User: A loop threonine, flanked by a glycine and a tyrosine, marks the site this antibody Fv faces on an HTH arsR-type domain-containing protein from Bacillota.

The target is: MNDHKSFQTCVKIYKALGEPTRLRIVQLLGRHGELSCMELLERLQLSAGSTVSHHLRLLLDCDLLALRKEGTYHYYSLQEQMLRQYAPAIAPDHGETEPTGG

The starting Fv is: VH: QVQLVQSGAEVKKPGASVKVSCKAFGYISTKDSIHWVRQAPGQGLEWVGWIDPDDGETNYAQKFQGRVTMTRDTSISTAYMELSRLRSDDTAVYYCARLHVFIDVLDIWGQGTMVTVSS VL: DIQMTQSPSSVSASVGDRVTIACRASESIKFNLNWYQQRPGKAPQLLIYAARYLHSGVPSRFSGSGSGTDFTLTINSLQPEDFATYYCQQNDRSPITFGGGTKLEIK

The two are predicted to dock like this:
């Protein structure tokens, strides 16, 4: 991978993570493993006018999330390797320690 | 800009079959399943089933098991619902609607296809 | 299957009025409740998803609330285009099911 593509990937990821709702989505998925859109909305408790699909699209487009289909329902999870590579400070810690910095 | 356009009204006799088409215009993801919902005159909405255009997986309401077949042709962005052994109580407007993959809601609906079953 | 019960089945109101429509699920569906508007002769249109989130382009005079089994759609300051039939729908589990509808008529 050349430095130009790696840099552009990094820019996309930090732009995606530089928004409070998207960062909270990453934290919730790190904690719960896998959630549907409705389960995310329940936990996020966003304002009624919020467009969560926009946030999910941005996180999917930069490969921070994976999407699994089961019948008609869709479930989101972290692509933890991408997170550890580009934003290790917010990657989930599977040990007994709490996640650092958000 | 995204819309679903359905085939025209049908008049059928009891015992016949009907096949309704639902063509997508604009961009619709192949991951957006297509649901079929019907509405008898003056009545509420009744879910018939869904098809996933990507792999052709289907799921039908128990009431329609054995009489409904949902198919698709991805080359022309079209989903189909075929209902066989029609009865007079199958008279309804049949809607197709897409289920938005990111939020799992029926956000875009076709205009409806009236199917009339009469002797 | 989850049964969805709407009340009232119809309501008469005037332009400018505030109207509330109730929807009850036969068992908890958490927040997995959507509202649709159907104008005469038209297909249903999504208004609200996940109990309270407005679909794109829906005016702010519409609001939704509730969780578990009891949900409410509220329309503030009715406009002429709001006279329609309203349906709730659960998508907590298969099969998805709709309420019987509430017809909002002009007084």
């Amino acid at each position: 991978m050349n430095d130009h593509k790696s840099f552009q990937t990094c820019v996309k990821i930090y732009k995606a993570l530089g928004e409070p709702t998207r960062l909270r989505i990453v934290q919730l998925l790190g904690r719960h493993g896998e959630l549907s859109c409705m389960e995310l909305l329940e936990r996020l408790q966003l304002s009624a006018g919020s467009t969560v699909s926009h946030h999910l699209r941005l996180l999917l487009d930069c490969d921070l999330l994976a999407l699994r289909k089961e019948g008609t329902y869709h479930y989101y999870s972290l692509q933890e390797q991408m997170l550890r590579q580009y934003a290790p400070a917010i990657a989930p810690d599977h040990g007994e320690t709490e996640p650092t910095g958000g | 800009q995204v819309q679903l356009v359905q085939s025209g009204a049908e008049v059928k006799k009891p015992g016949a079959s009907v096949k309704v088409s639902c063509k997508a215009f604009g961009y619709i993801s192949t991951k957006d399943s297509i649901h079929w919902v019907r509405q008898a005159p003056g009545q509420g909405l009744e879910w018939v089933g869904w098809i996933d255009p990507d792999d052709g997986e289907t799921n039908y309401a128990q009431k329609f098991q054995g009489r409904v077949t949902m198919t698709r042709d991805t080359s022309i962005s079209t989903a189909y619902m075929e209902l066989s052994r029609l009865r007079s109580d199958d008279t309804a407007v049949y809607y197709c609607a897409r289920l938005h993959v990111f939020i799992d809601v029926l956000d875009i609906w076709g205009q409806g296809t009236m199917v009339t079953v009469s002797s | 299957d989850i049964q969805m019960t709407q009340s009232p089945s119809s309501v008469s109101a005037s332009v400018g009025d505030r109207v509330t429509i109730a929807c009850r699920a036969s068992e908890s569906i958490k927040f997995n409740l959507n509202w649709y508007q159907q104008r005469p002769g038209k297909a249903p249109q999504l208004l609200i998803y996940a109990a309270r989130y407005l679909h794109s382009g829906v005016p702010s005079r519409f609001s939704g609330s509730g969780s578990g089994t009891d949900f409410t759609l509220t329309i503030n300051s009715l406009q002429p285009e709001d006279f329609a039939t309203y349906y709730c729908q659960q998508n907590d589990r298969s099969p998805i099911t709709f309420g019987g509808g509430t017809k909002l008529e002009i007084k």

How should I read the trials?

Expert: All structures and binding outcomes here are computed, and none is measured. HC and LC mark the binder's heavy and light chains, while unprefixed residues, such as that threonine, Thr72, are the target's. Numbering runs sequentially along each chain. Each trial is made from, and compared with, the current lead, initially the starting Fv.

User: Trial 1 combines LC R52Y and LC N91F. LC Arg52 hydrogen-bonds to the Leu46 backbone, and the LC Asn91 backbone to Tyr73. What happens?

Expert: Predicted binding is about the same, so the current lead stays. LC Tyr52 has no lasting contact, and LC Leu54 trades its backbone bond with Ala48 for packing. LC Phe91 keeps the backbone bond and rests against Thr72 and Tyr73, so gains may offset losses.

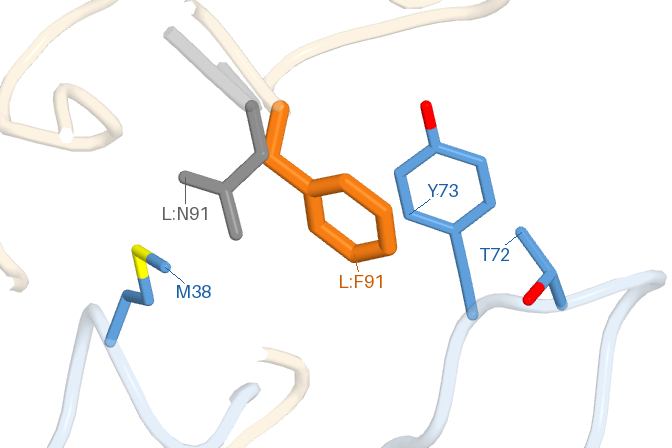
LC N91F is shown with the old side chain gray, the new one orange, and target Met38, Thr72 and Tyr73 blue. Each close-up shows one of several predicted models, with close polar atoms joined by dashes; the description keeps to bonds found in a majority of the models.

User: Trial 2 makes LC R52L alone, replacing that same partner of the Leu46 backbone.

Expert: It is predicted to bind far worse. No reliable pose emerges. Leucine's side chain cannot donate a hydrogen bond, but trial 1 tolerates losing that bond, so the explanation is incomplete.

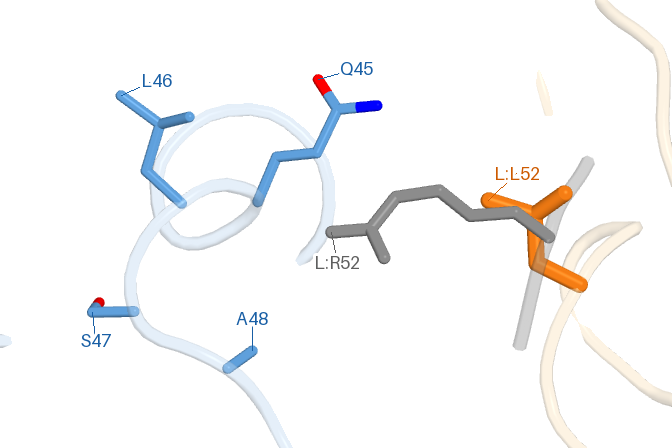
LC R52L is shown beside target Gln45, Leu46, Ser47 and Ala48.

User: Trial 3 pairs LC Y53F with LC D92L. LC Tyr53 lies against Leu41, Leu46, Ser47 and Ala48, hydrogen-bonding to both leucine backbones. LC Asp92 only grazes Tyr73.

Expert: The pair comes out far behind in the prediction, with no dependable placement. Phenylalanine lacks the hydroxyl that reaches those backbones, a plausible cause, though the substitutions are not separated.

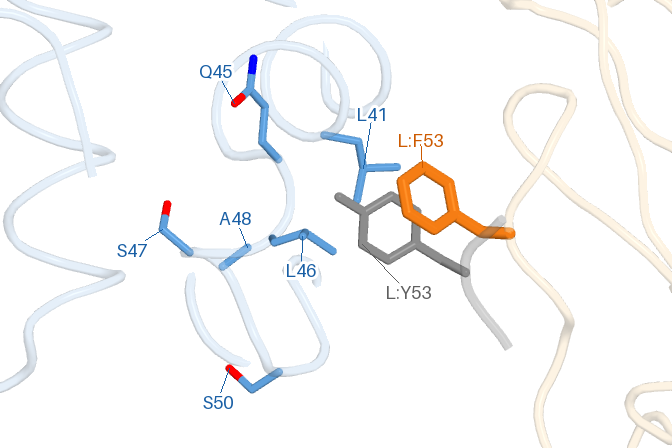
LC Y53F appears with target Leu41, Leu46, Ser47 and Ala48.

User: What about HC W50T with LC N34L in trial 4? HC Trp50 covers Gly71 and Thr72, and LC Asn34 brushes Met38.

Expert: Predicted binding is weaker, and the new contacts are uncertain. Glycine leaves its backbone accessible to a flat ring, which threonine probably cannot replace, but the LC substitution may also contribute.

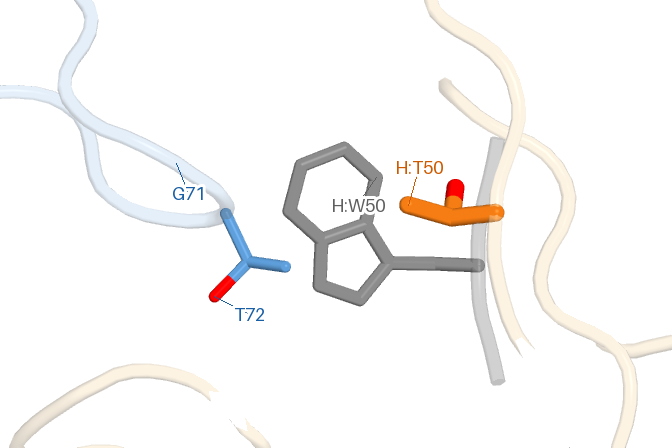
HC W50T is drawn beside target Gly71 and Thr72.

User: Trial 5 makes HC D52E and LC N91D. HC Asp52 lies against Lys69 in a salt bridge, and LC Asn91 has its backbone bond to Tyr73.

Expert: This is expected to reduce affinity sharply. The pose is unresolved. Glutamate may be too long for the bridge, or the new LC charge may be costly to bury.

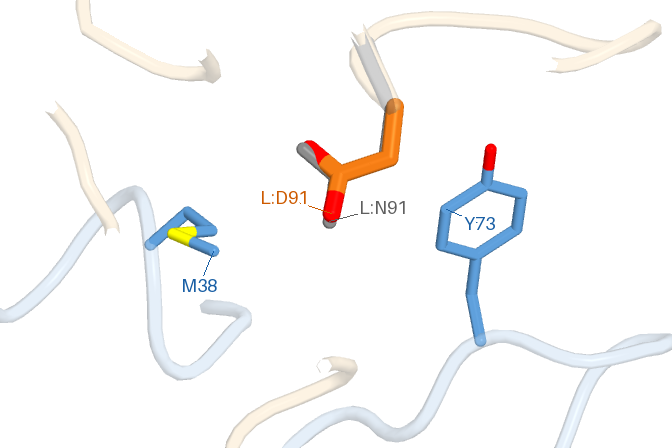
LC N91D, laid onto the earlier design's pose, appears with target Met38 and Tyr73.

User: Trial 6 is LC R52K, again at the contact with the Leu46 backbone.

Expert: Predicted binding is much weaker, and there is no trustworthy pose to inspect. Lysine keeps the charge, which suggests that charge alone is insufficient in this background.

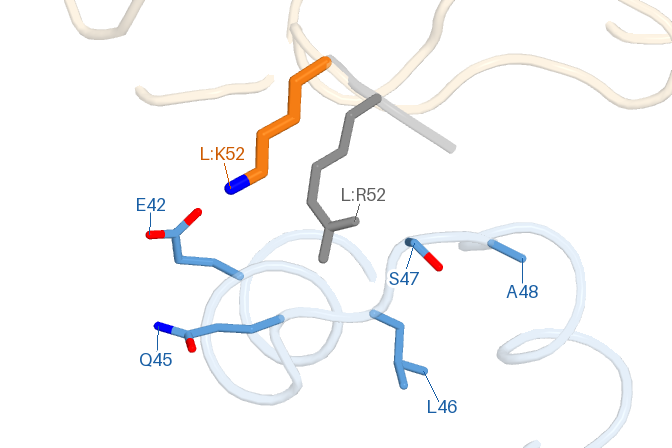
LC R52K is shown near target Glu42, Gln45, Leu46 and Ser47.

User: Trial 7 makes HC V101M in CDR-H3, where the valine rests on His74.

Expert: It comes out ahead in the prediction and becomes the current lead. HC Met101 still rests on His74 and adds backbone hydrogen bonds to His74 and Tyr76, while HC Phe102 gains packing against Tyr76. The unbranched side chain may let the loop settle along the target's strand.

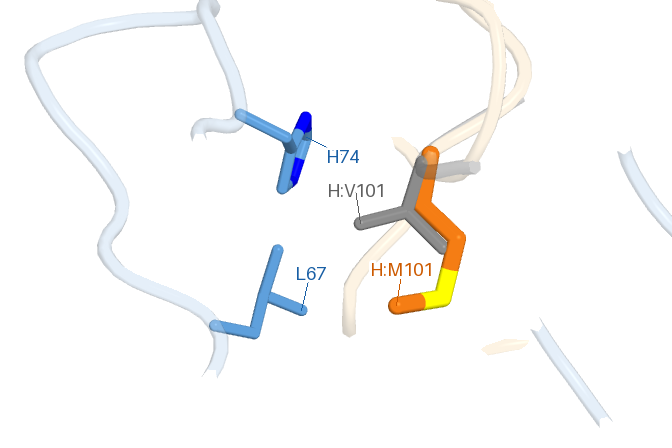
HC V101M appears with target Leu67 and His74.

User: Trial 8 combines HC L99I with the reversal HC M101V. HC Leu99 presses on Thr72, and HC Met101 has the contacts just described.

Expert: The prediction is essentially level, so the current lead keeps its methionine. HC Ile99 hardly reaches Thr72, and HC Val101 bonds to His74 but not Tyr76. The HC Ser33 bond to Thr72 and the HC Asp55 bridge to Lys69 also disappear. These losses leave the tie unexplained.

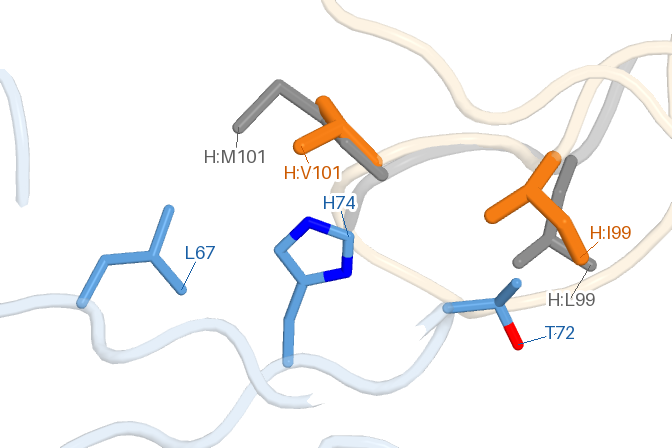
HC M101V and HC L99I are drawn with target Leu67, Thr72 and His74.

User: Trial 9 makes HC W50L and HC D104Q. The tryptophan covers Gly71 and Thr72. The aspartate contacts Tyr73 and His74, hydrogen-bonding to the histidine's backbone and side chain.

Expert: The variant is predicted to bind much worse and has no settled pose. Losing the broad ring, lengthening and neutralizing the aspartate, or both could disturb the fit around this turn.

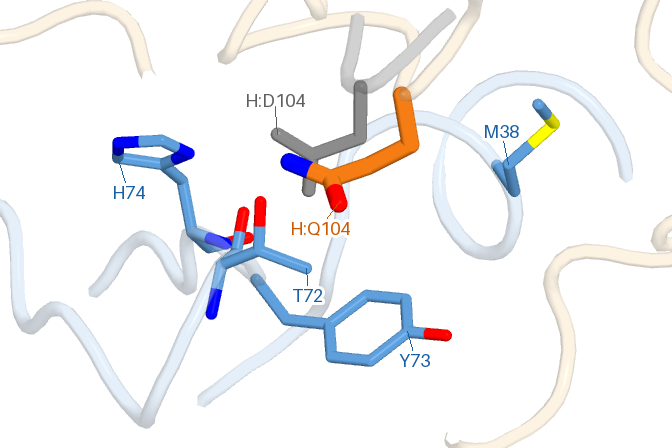
HC D104Q, laid onto the earlier design's pose, appears with target Met38, Thr72, Tyr73 and His74.

User: Trial 10 changes CDR-L1 with LC K30R and LC F31I. The lysine forms a salt bridge with Glu39, and the phenylalanine leans on Glu42.

Expert: Together they are expected to enhance affinity, and both join the current lead. LC Arg30 keeps the bridge, and LC Ile31 reaches Leu41 as well as Glu42, although LC Tyr53 loses its bond to the Leu41 backbone. An aliphatic side chain may suit this helix better, but neither substitution is isolated.

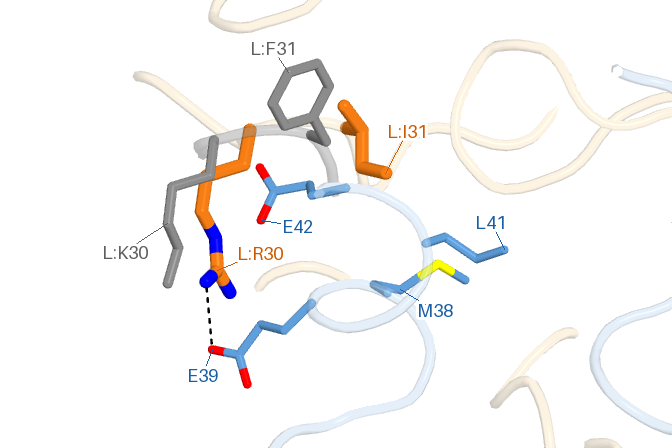
LC F31I and LC K30R are shown with target Met38, Glu39, Leu41 and Glu42.

User: What does HC D52T do in trial 11? The aspartate pairs with Lys69.

Expert: It falls far behind in the prediction. No dependable structure results, but threonine cannot form a salt bridge, so the missing negative charge is the likely cause.

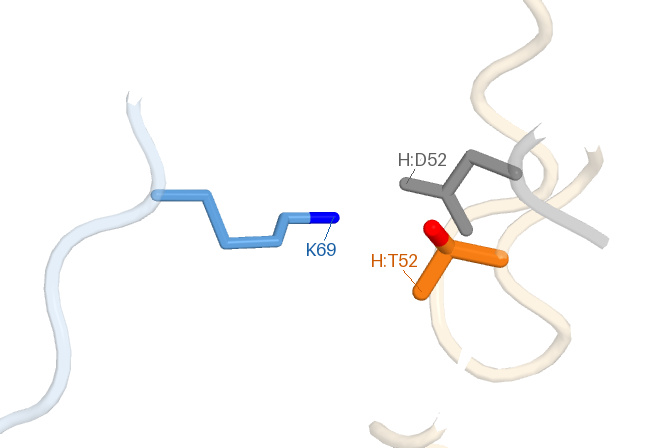
HC D52T is drawn beside target Lys69.

User: Trial 12 joins HC L99A and LC R52K, at the contacts with Thr72 and the Leu46 backbone respectively.

Expert: Predicted binding is far weaker, and the placement is uncertain. Alanine may leave a gap beside Thr72, but the lysine is unfavorable alone in trial 6, so either could be responsible.

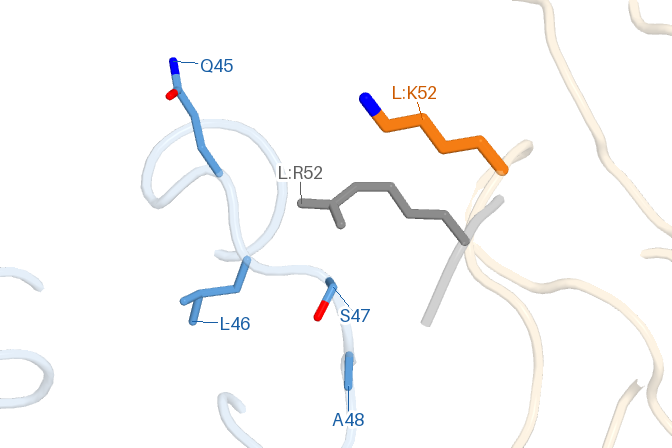
LC R52K appears with target Gln45, Leu46, Ser47 and Ala48.

User: Trial 13 makes HC H100Y and LC N32A. The histidine skims Ser53 and Arg57, and the asparagine sits against Met38.

Expert: This variant is predicted to bind better and becomes the current lead. HC Tyr100 still only skims those residues. LC Ala32 keeps the Met38 contact, now shared by LC Arg30 and LC Ile31, while CDR-H3 loses some contacts with His74 and Tyr76. A smaller residue may let CDR-L1 close around Met38, though the credit cannot be divided.

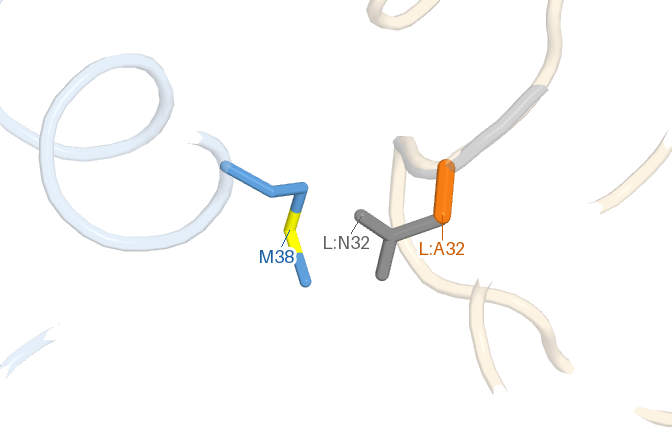
LC N32A is shown beside target Met38.

User: Trial 14 combines LC R52K and LC N91Q. The old residues still bond to the Leu46 backbone and to Tyr73 respectively.

Expert: Predicted affinity hardly moves, and the current lead stands. Both bonds persist. Lysine's tolerance here may reflect the glutamine or the changed background; the contacts do not say which.

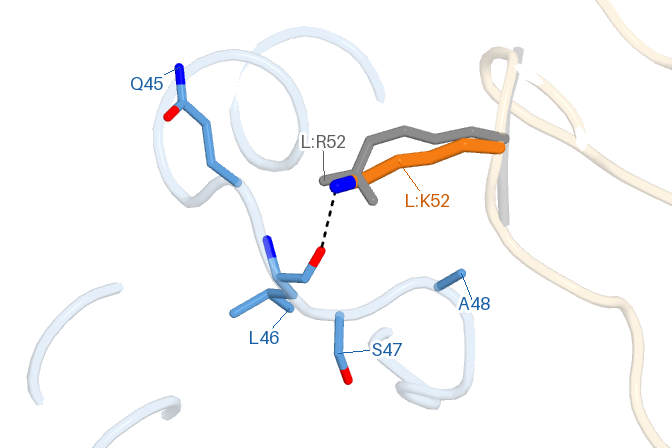
LC R52K is drawn with target Gln45, Leu46, Ser47 and Ala48.

User: Trial 15 pairs HC L99A with LC R30K. The leucine meets Thr72, while the arginine touches Met38 and bridges to Glu39.

Expert: A large drop in affinity is expected, with no reliable pose. Lysine forms the Glu39 bridge in an earlier lead, so suspicion leans toward the alanine, without proof.

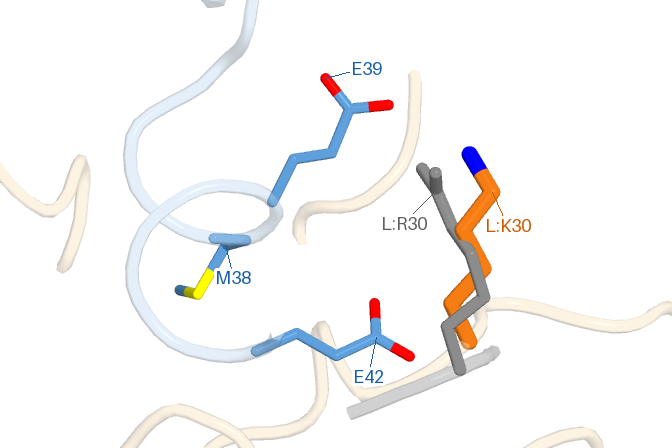
LC R30K appears beside target Met38, Glu39 and Glu42.

User: Trial 16 makes HC M101N and LC A50L. The methionine rests on His74 and bonds to it through the backbone, and the alanine just reaches Leu41.

Expert: The prediction puts it far behind and leaves its contacts undefined. Asparagine may pack poorly against His74, or leucine may crowd a space suited to alanine.

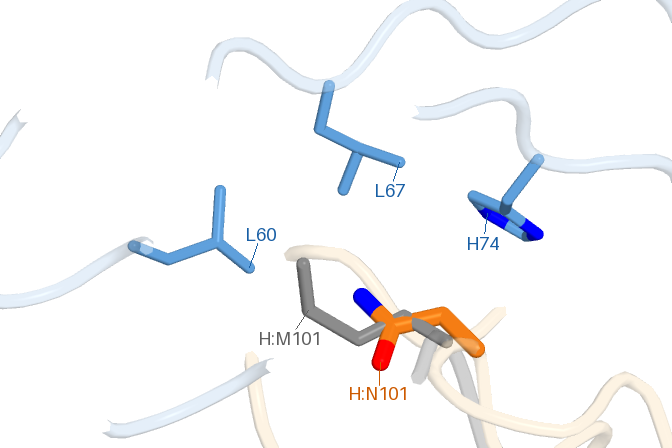
HC M101N is shown with target Leu60, Leu67 and His74.

User: Trial 17 combines HC L99A, at Thr72, with HC F102T. The phenylalanine lies across Ser53, Leu56, Arg57 and Leu60, and its backbone bonds to Tyr76.

Expert: It is predicted to bind far worse. HC Ala99 has no lasting contact. HC Thr102 keeps the backbone bond and most neighbors but misses Leu60. Reduced nonpolar packing at either or both positions probably accounts for it.

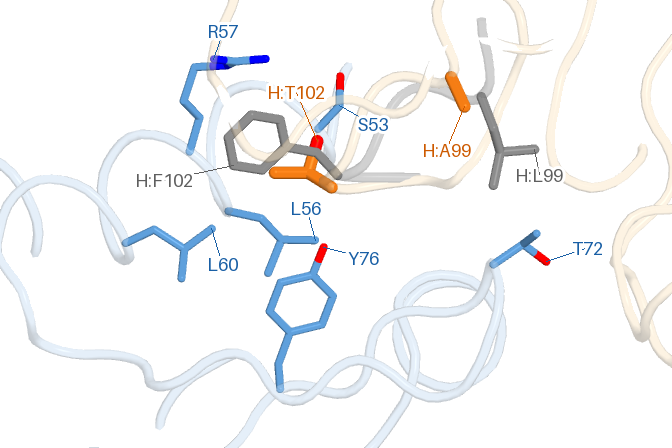
HC F102T and HC L99A appear with target Ser53, Leu56, Arg57, Leu60, Thr72 and Tyr76.

User: Trial 18 makes HC D55R and HC D104S. HC Asp55 bridges to Lys69, while HC Asp104 touches Tyr73 and bonds to the backbone and side chain of His74.

Expert: Predicted binding is weaker. HC Arg55 scarcely meets Lys69, and HC Ser104 keeps only the bond to the His74 side chain. HC Ser33 and HC His35 also lose their bonds to Thr72. Charge repulsion and serine's shorter reach may each loosen the hold on this turn.

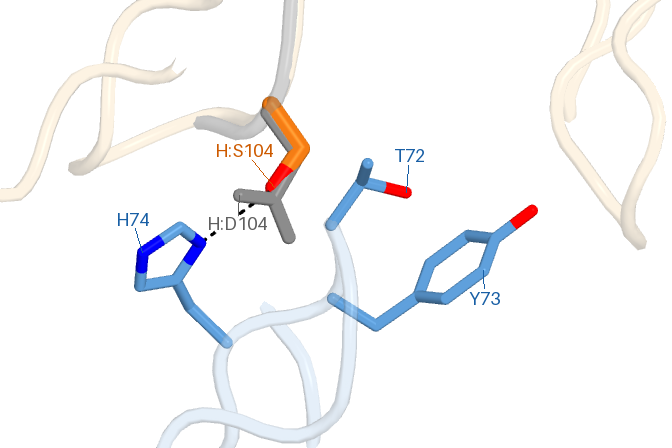
HC D104S is drawn with target Thr72, Tyr73 and His74.

User: Which design is best overall?

Expert: The one from trial 13, carrying HC H100Y, HC V101M, LC K30R, LC F31I and LC N32A. Its predicted binding is far stronger than that of the start, and its interface is modelled with confidence.

Its sequence is: VH: QVQLVQSGAEVKKPGASVKVSCKAFGYISTKDSIHWVRQAPGQGLEWVGWIDPDDGETNYAQKFQGRVTMTRDTSISTAYMELSRLRSDDTAVYYCARLYMFIDVLDIWGQGTMVTVSS VL: DIQMTQSPSSVSASVGDRVTIACRASESIRIALNWYQQRPGKAPQLLIYAARYLHSGVPSRFSGSGSGTDFTLTINSLQPEDFATYYCQQNDRSPITFGGGTKLEIK

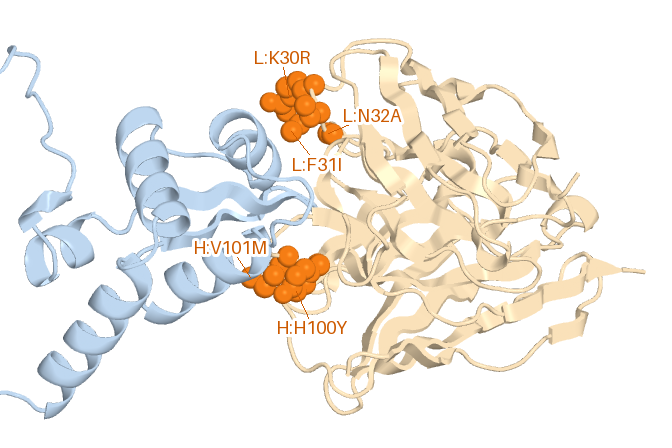
The final complex shows the target in pale blue and the binder in pale orange, with side chains that differ from the start as orange spheres.

User: What does this target want from a binder?

Expert: The predictions favor a close fit around the turn from Lys69 to His74. That means aspartates at HC 52 and HC 55 facing Lys69, the broad ring of HC Trp50 over Gly71 and Thr72, and HC Asp104 bonding to His74. Thr72 also takes hydrogen bonds from HC Ser33 and HC His35 and packing from HC Leu99. Methionine is favored at HC 101, though valine ties when paired with HC Ile99.

On the helices, they favor the large hydrophobic HC Phe102 reaching Leu60, and a CDR-L1 surrounding Met38: positive at LC 30 for Glu39, aliphatic at LC 31 and small at LC 32. LC Arg52 and LC Tyr53 supply hydrogen bonds to the Leu46 backbone. LC 91 bonds through its own backbone and accepts phenylalanine or glutamine in the pairs tried.

The predictions argue against removing the charge at HC 52, and against replacing LC Arg52, where tolerance depends on context. Less certainly, because the evidence comes from paired substitutions, they disfavor shrinking HC 50, HC 99 or HC 102, replacing HC Asp104, dropping the LC Tyr53 hydroxyl, and placing a positive charge beside Lys69.